# Designing a minibinder against pyridoxamine 5'-phosphate oxidase

Our target is pyridoxamine 5'-phosphate oxidase from Micromonospora.

Target sequence: MPGDRELLEEYVRAGRLMQLASVRADGSPMVGNLWYDPCFDPDLLRFVARHDHWRGGDGHQVGGHGAQGPGGGRVGGSIIAVPPDVRAGTVRGVTFTGTVRAVPQAAVPAAARAFLERWPGAEVAIDPDRLARHETPSRLYEVAVTEWVLFDERRFPNESQHVRAAARTA

Starting minibinder: SIEDHRKALSKFFRILEDERDKVSKEELYRRYERLRRELEDYGRRNPDESEEVRNLLAALRIFYYQLLY

The structures and binding effects we discuss are all model predictions, and experiments might tell a different story.

## 1. F13Y/L56V

We begin with F13Y/L56V, and the modelled interface deteriorates. In the binder's first helix, Phe13 rests against target Val124 and Ala125, and tyrosine keeps both contacts. Binder position 56, in the third helix, only grazes the target as either leucine or valine. Perhaps a hydroxyl is unwelcome on that nonpolar patch, but the contacts offer no clear explanation.

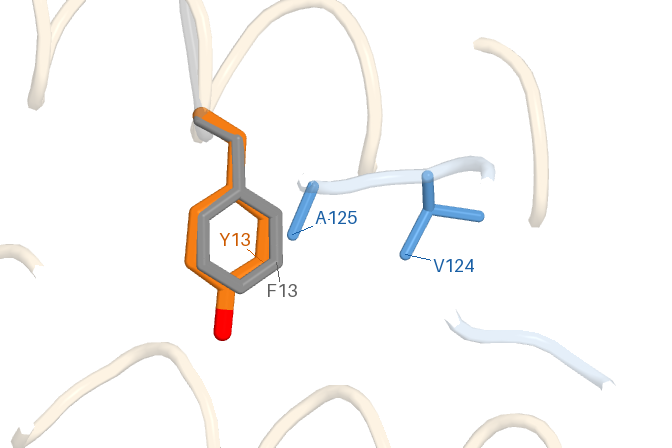
F13Y beside target Val124 and Ala125, with the old side chain gray, the new one orange and target residues blue. Throughout, dashed lines are the polar contacts of just the one model drawn; the text goes by what most predictions agree on, which may be fewer bonds.

## 2. E17R

With E17R, the design is predicted to bind far worse. Look at what the binder's Glu17 does on the first helix: it forms a salt bridge with target Arg130, hydrogen bonds to Thr136, lies against Pro137 and makes a backbone hydrogen bond to Arg50. Arginine trades all of this for a hydrogen bond to the backbone of target Ala125. It also sets a positive charge beside Arg130, which probably adds to the damage.

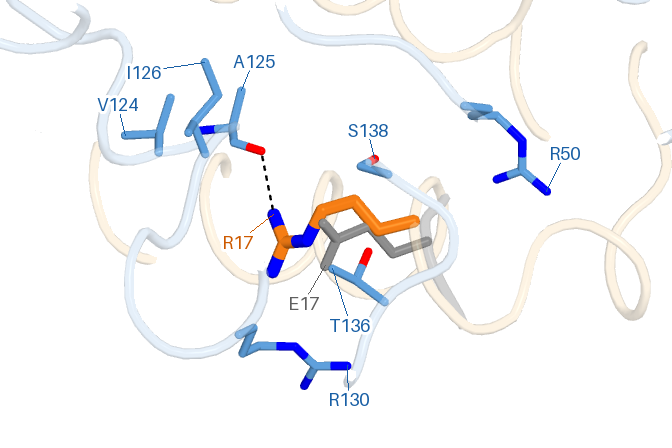
E17R among target residues including Arg50, Ala125, Arg130 and Thr136.

## 3. E17Y/L68F

E17Y/L68F comes out far behind in the prediction. The binder's Tyr17 leans on target Ala125 and reproduces none of the glutamate's contacts, while binder position 68 stays at the fringe. The mutations arrive together, but I suspect the ring, which seems a poor replacement for a slimmer polar side chain.

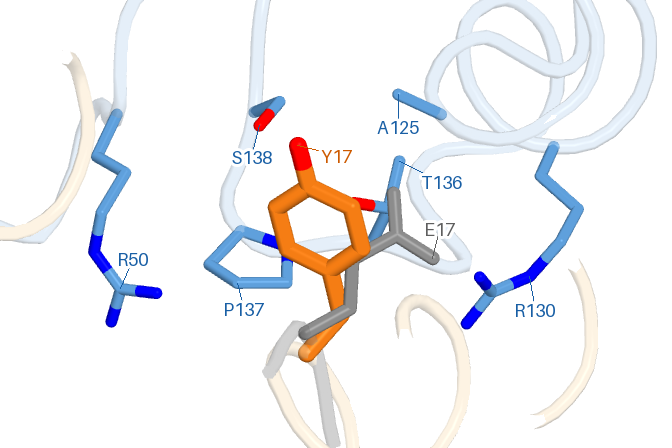
E17Y with target residues including Ala125, Arg130, Thr136 and Pro137.

## 4. D18S/Q66M

Next is D18S/Q66M, which is predicted to bind worse. The binder's Asp18 supplies a second salt bridge to target Arg130, and serine gives it up. On the third helix, binder Gln66 lies against target Leu34 and Trp35 and hydrogen bonds to the backbone of Trp35 and Val48. Methionine has no amide for that job and simply rests on Val48. Either loss could explain the result.

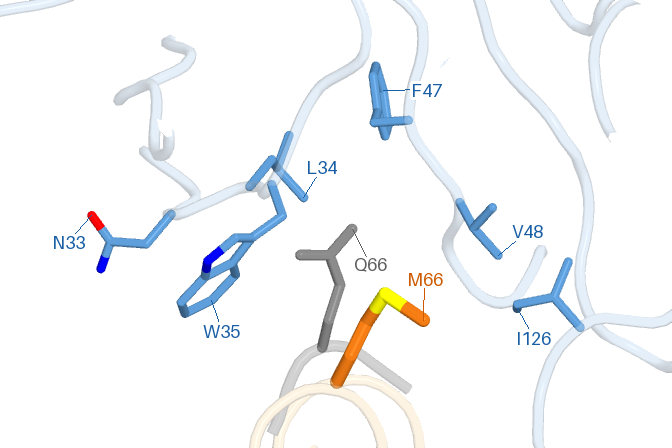
Q66M near target strand residues including Leu34, Trp35 and Val48.

## 5. R6Q/F13A

The modelled interface deteriorates sharply with R6Q/F13A. Binder Arg6 loses its salt bridge to target Glu123, and the glutamine settles against Val124. Meanwhile, the binder's small Ala13 reaches only target Ala125, and its Asp18 lets go of Arg130. We have removed a charge pair and a large nonpolar surface at once, so we cannot divide the blame.

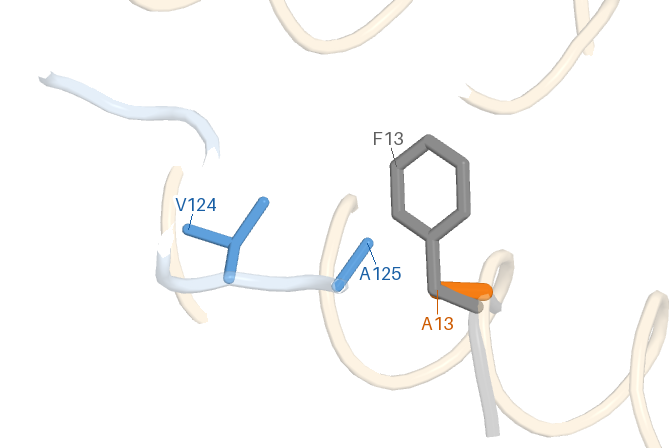
F13A next to target Val124 and Ala125.

## 6. L56K/A59N

L56K/A59N falls far behind in the prediction. In the running best, binder Ala59 sits against target Gly121, with binder Leu56 skimming Gly121 and Val124. The mutant cannot be placed reliably on the target, so we have no new contacts to interpret. One possibility is that this close approach leaves little room for larger, polar side chains.

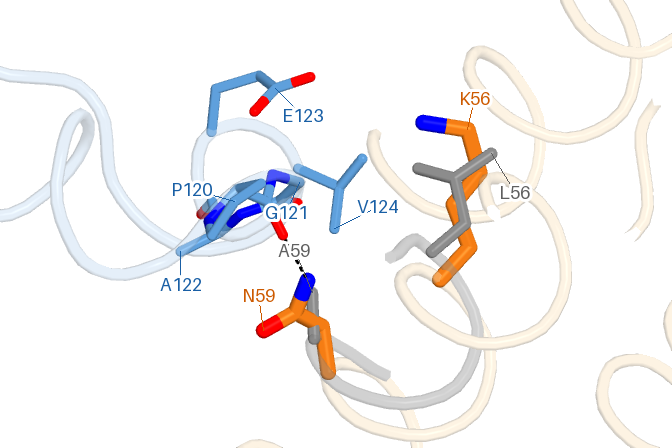
L56K and A59N along the target stretch from Pro120 to Val124.

## 7. F13Y/R20K

For F13Y/R20K, predicted binding is worse. The binder's Tyr13 again keeps target Val124 and Ala125. Binder Arg20 sits near the positively charged target Arg50, and lysine now touches that residue while carrying the same potentially repulsive charge. Both tyrosine-13 designs have lost ground, which casts suspicion on the hydroxyl, though each carries another mutation.

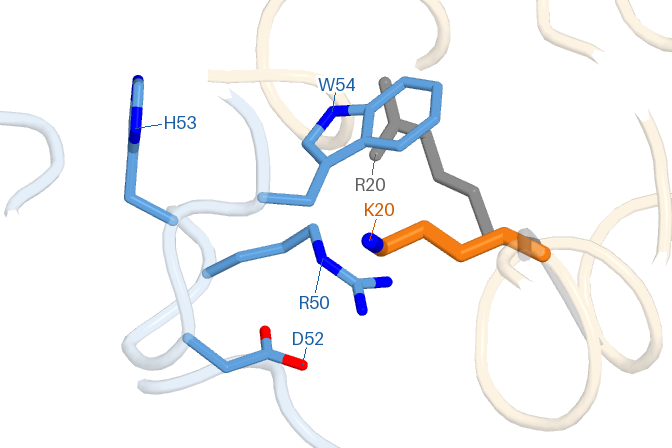
R20K near target Arg50, Asp52, His53 and Trp54.

## 8. Q66F

Q66F, on its own, comes out behind in the prediction. The binder's phenylalanine lies against target Asn33, giving up the glutamine's contacts with Leu34, Trp35 and Val48. Remember that methionine also loses the hydrogen bonds here. A reasonable inference is that this stretch of target backbone prefers a polar partner to a purely hydrophobic one.

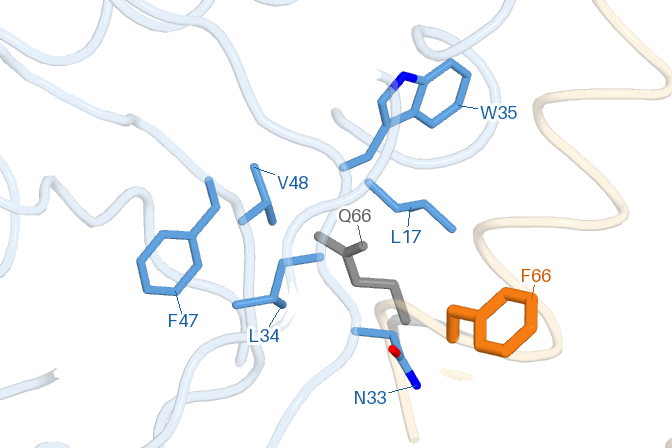
Q66F with target residues including Asn33, Leu34, Trp35 and Val48.

## 9. F13W/N55L

Now F13W/N55L, and the design is predicted to bind much worse. Despite its larger ring, the binder's Trp13 keeps only target Ala125 and loses Val124. Binder Leu55 touches target Pro120 just as asparagine does. The visible changes point toward a poorly fitting tryptophan, although the leucine may contribute.

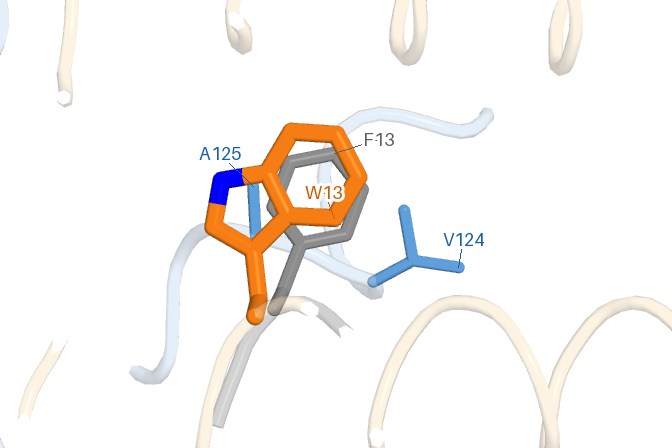
F13W beside target Val124 and Ala125.

## 10. L9F/F13W

With L9F/F13W, the modelled interface again deteriorates greatly. Binder Phe9 keeps the leucine's contact with target Val124. Binder Trp13 hydrogen bonds to the backbone of target Ala125 but again misses Val124. A few contacts appear elsewhere, while the binder's Asp18 loses target Arg130 and its Phe63 loses target Phe115. The extra bulk may be shifting how the helices sit.

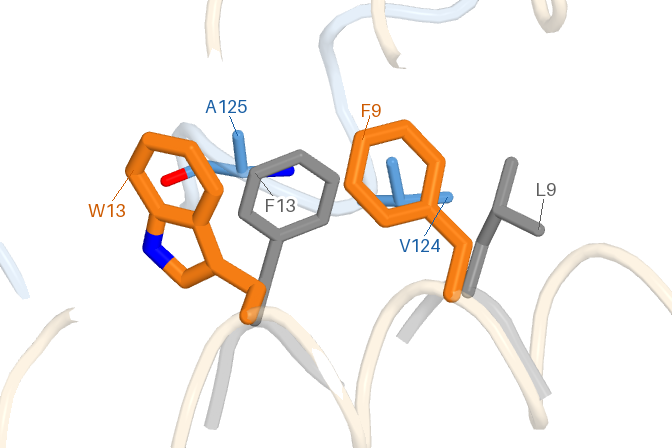
L9F and F13W around target Val124 and Ala125.

## 11. R6D/N55L

R6D/N55L is predicted to bind far worse. At binder position 6, a salt bridge with target Glu123 becomes a meeting of two negative charges, while binder Leu55 still touches target Pro120. Repulsion is the natural reading. Notice, though, that N55L also appears in step 9, so we cannot clear it.

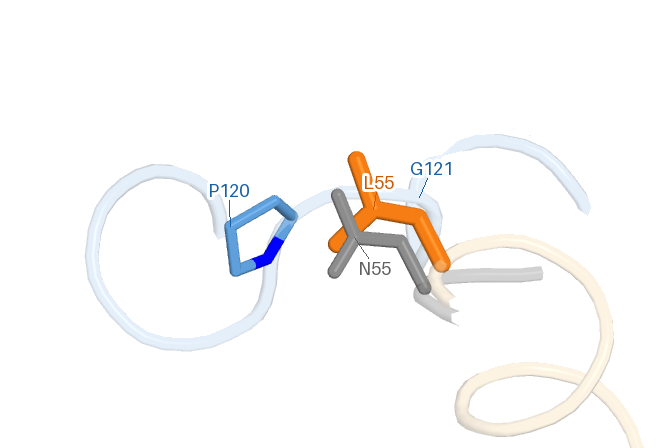
N55L next to target Pro120 and Gly121.

## 12. L68M

L68M leaves the prediction essentially unchanged. Leu68, at the end of the binder's third helix, only brushes target His53, and methionine finds no lasting partner. Binder Tyr65 gains a hydrogen bond to target Asn33 without an evident benefit. We keep the leucine.

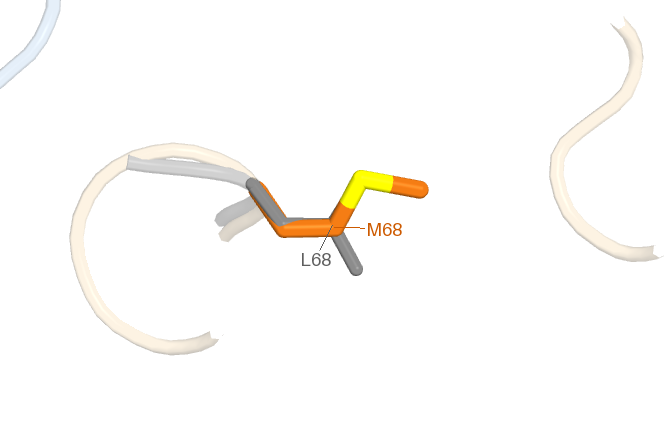
L68M, with no target residue close enough to be drawn.

## 13. S10N/F13V

S10N/F13V comes out far behind in the prediction. Binder Ser10 ordinarily just skims target Val124, beside the patch that binder Phe13 covers. The mutant has no trustworthy bound arrangement, so its contacts cannot guide us. Valine may be too short to cover the patch, like alanine, but the asparagine could matter too.

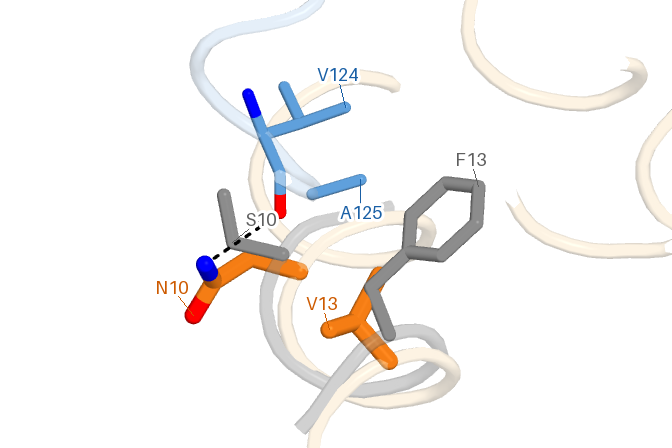
S10N and F13V by target Val124 and Ala125.

## 14. L67Y

With L67Y, the modelled interface improves. On the binder's third helix, Leu67 touches target Val48, whereas tyrosine lies against Arg50. An aromatic ring can make a good partner for arginine's flat, charged group, which may be the advantage. Binder Ala58 and Ala59 also gain contact with target Trp35.

Two hydrogen bonds disappear, from binder Leu16 to target Arg50 and from binder Gln66 to target Trp35, so neither seems indispensable. We carry L67Y forward as the running best.

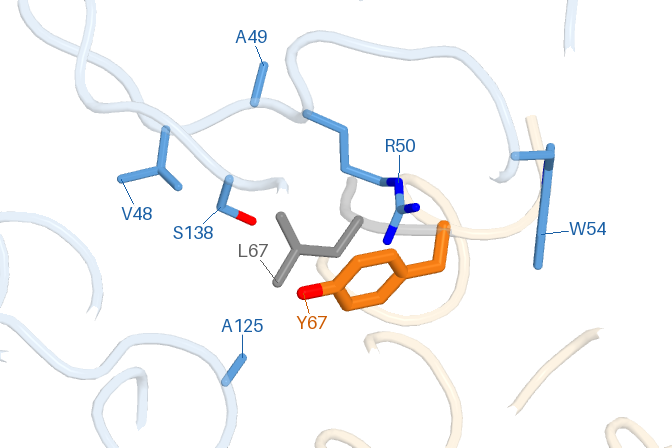
L67Y among target residues including Val48, Arg50 and Ser138.

## 15. S10T/I62Y

Added to that design, S10T/I62Y comes out ahead in the prediction. Binder Ile62, on the third helix, makes nonpolar contact with target Leu17 and Trp35. Tyrosine lies against Leu34 and Trp35 and also hydrogen bonds to the Trp35 backbone, so it offers both a broad surface and a polar group. Binder Thr10 makes only glancing contact, and binder Phe63 loses target Phe115.

The tyrosine looks like the main contributor, but this step cannot separate the two mutations. Both join the running best.

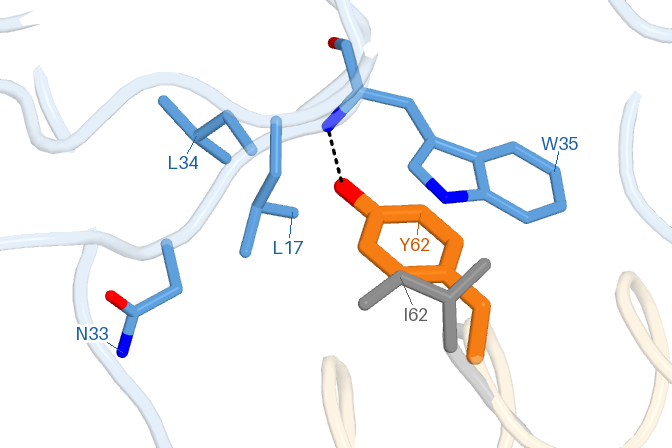
I62Y with target Leu17, Asn33, Leu34 and Trp35.

## 16. E17Q

E17Q comes out about level in the prediction. The binder's glutamine gives up the salt bridge to target Arg130 and the hydrogen bond to Thr136, but stays against Pro137 and hydrogen bonds to Ser138. Binder Tyr67, which in the running best bonds to target Ser138, switches to the backbone of Ala125.

This refines our reading of steps 2 and 3. At least in this background, the negative charge appears optional, provided the side chain has a similar size and can hydrogen bond. We retain Glu17.

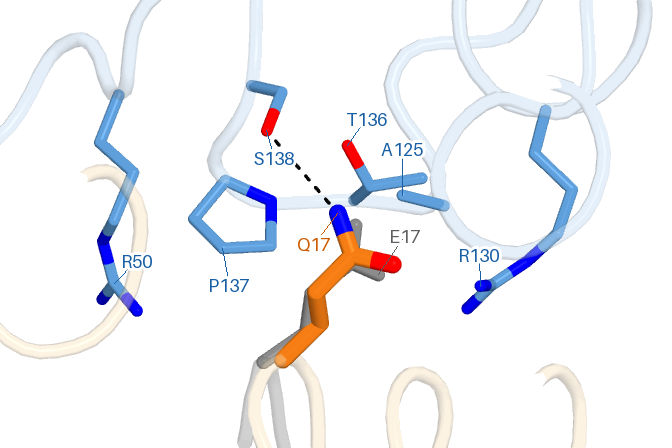
E17Q near target residues including Arg130, Thr136, Pro137 and Ser138.

## 17. Y62L

When we make Y62L, the design is predicted to bind worse. The binder's leucine touches target Leu17 and Trp35, as isoleucine did, and loses both the Leu34 contact and the backbone hydrogen bond. Because binder Thr10 is still present, this isolates the value of Tyr62, although it cannot tell us whether the ring or the hydroxyl matters more.

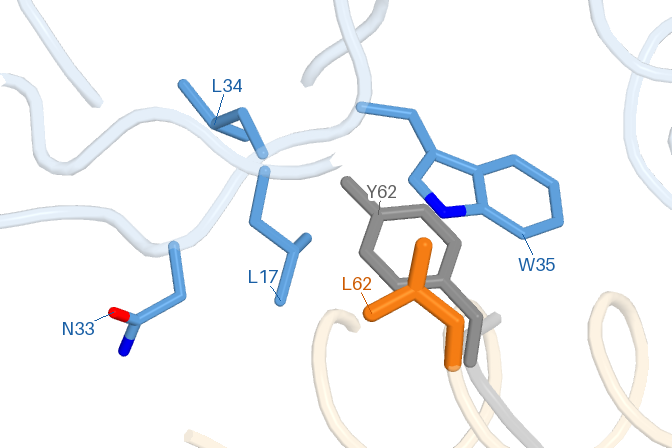
Y62L with target Leu17, Asn33, Leu34 and Trp35.

## 18. L9I/Y69V

L9I/Y69V makes no appreciable difference to predicted binding. Binder Ile9 preserves the contact with target Val124, and the binder's terminal residue only skims the target near His60 either way. Elsewhere, binder Tyr67 loses target Arg50 and Ser138 while binder Tyr65 gains a hydrogen bond to target Asn33, and these shifts may offset each other. The running best stays.

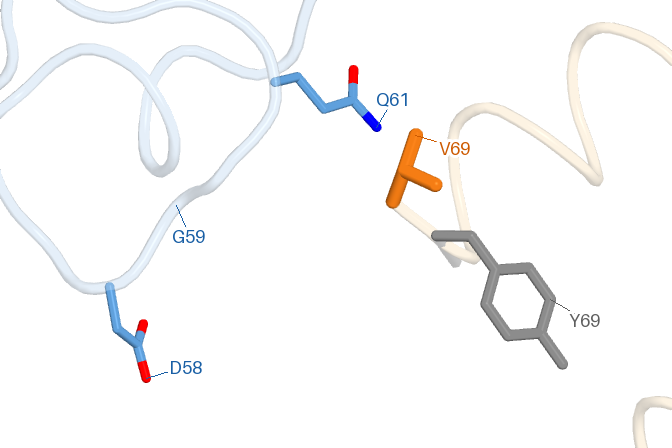
Y69V near target Asp58, Gly59 and Gln61.

## 19. L68M

We revisit L68M in the running best, and the modelled interface holds about steady. Neither leucine nor methionine at binder position 68 keeps a consistent hold on the target. Binder Tyr65 and Gln66 pick up hydrogen bonds to target Asn33, yet these bring no clear gain, and we keep the leucine.

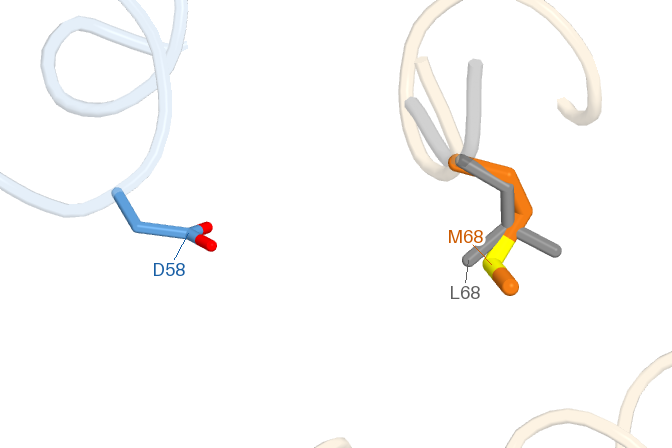
L68M near target Asp58.

## What this target wants

The best design overall comes from step 15 and carries S10T/I62Y/L67Y. It is predicted to bind far better than the starting design, with a confidently modelled interface.

Final sequence: SIEDHRKALTKFFRILEDERDKVSKEELYRRYERLRRELEDYGRRNPDESEEVRNLLAALRYFYYQYLY

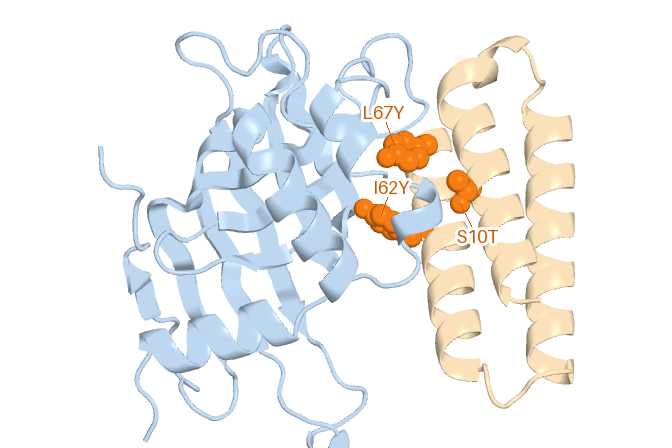
The whole final complex, with the target pale blue, the binder pale orange and the side chains that differ from the start as orange spheres.

On the binder's third helix, the predictions favor two tyrosines, each pairing a ring contact with a hydrogen bond. Tyr62 meets target Leu34 and Trp35, and Tyr67 meets target Arg50 and Ser138; leucine does less well at both. Between them, binder Phe63 covers target Trp35, Ala122, Ala125 and Ile126, though we never vary it. Glutamine is favored over hydrophobic replacements at binder position 66, a preference tested only before the tyrosines arrive.

On the binder's first helix, the predictions favor Phe13 and an aliphatic residue at position 9 against the target's Val124 patch, with Arg6 facing target Glu123 and Asp18 facing target Arg130. These preferences come from paired mutations, so hold them loosely. Binder position 17 accepts glutamate or glutamine near target Pro137.

The predictions argue against arginine or tyrosine at binder position 17 and, more tentatively, against resizing Phe13, reversing the charge at position 6, or putting larger polar residues at positions 56 and 59. The binder's last two positions seem to offer little to gain.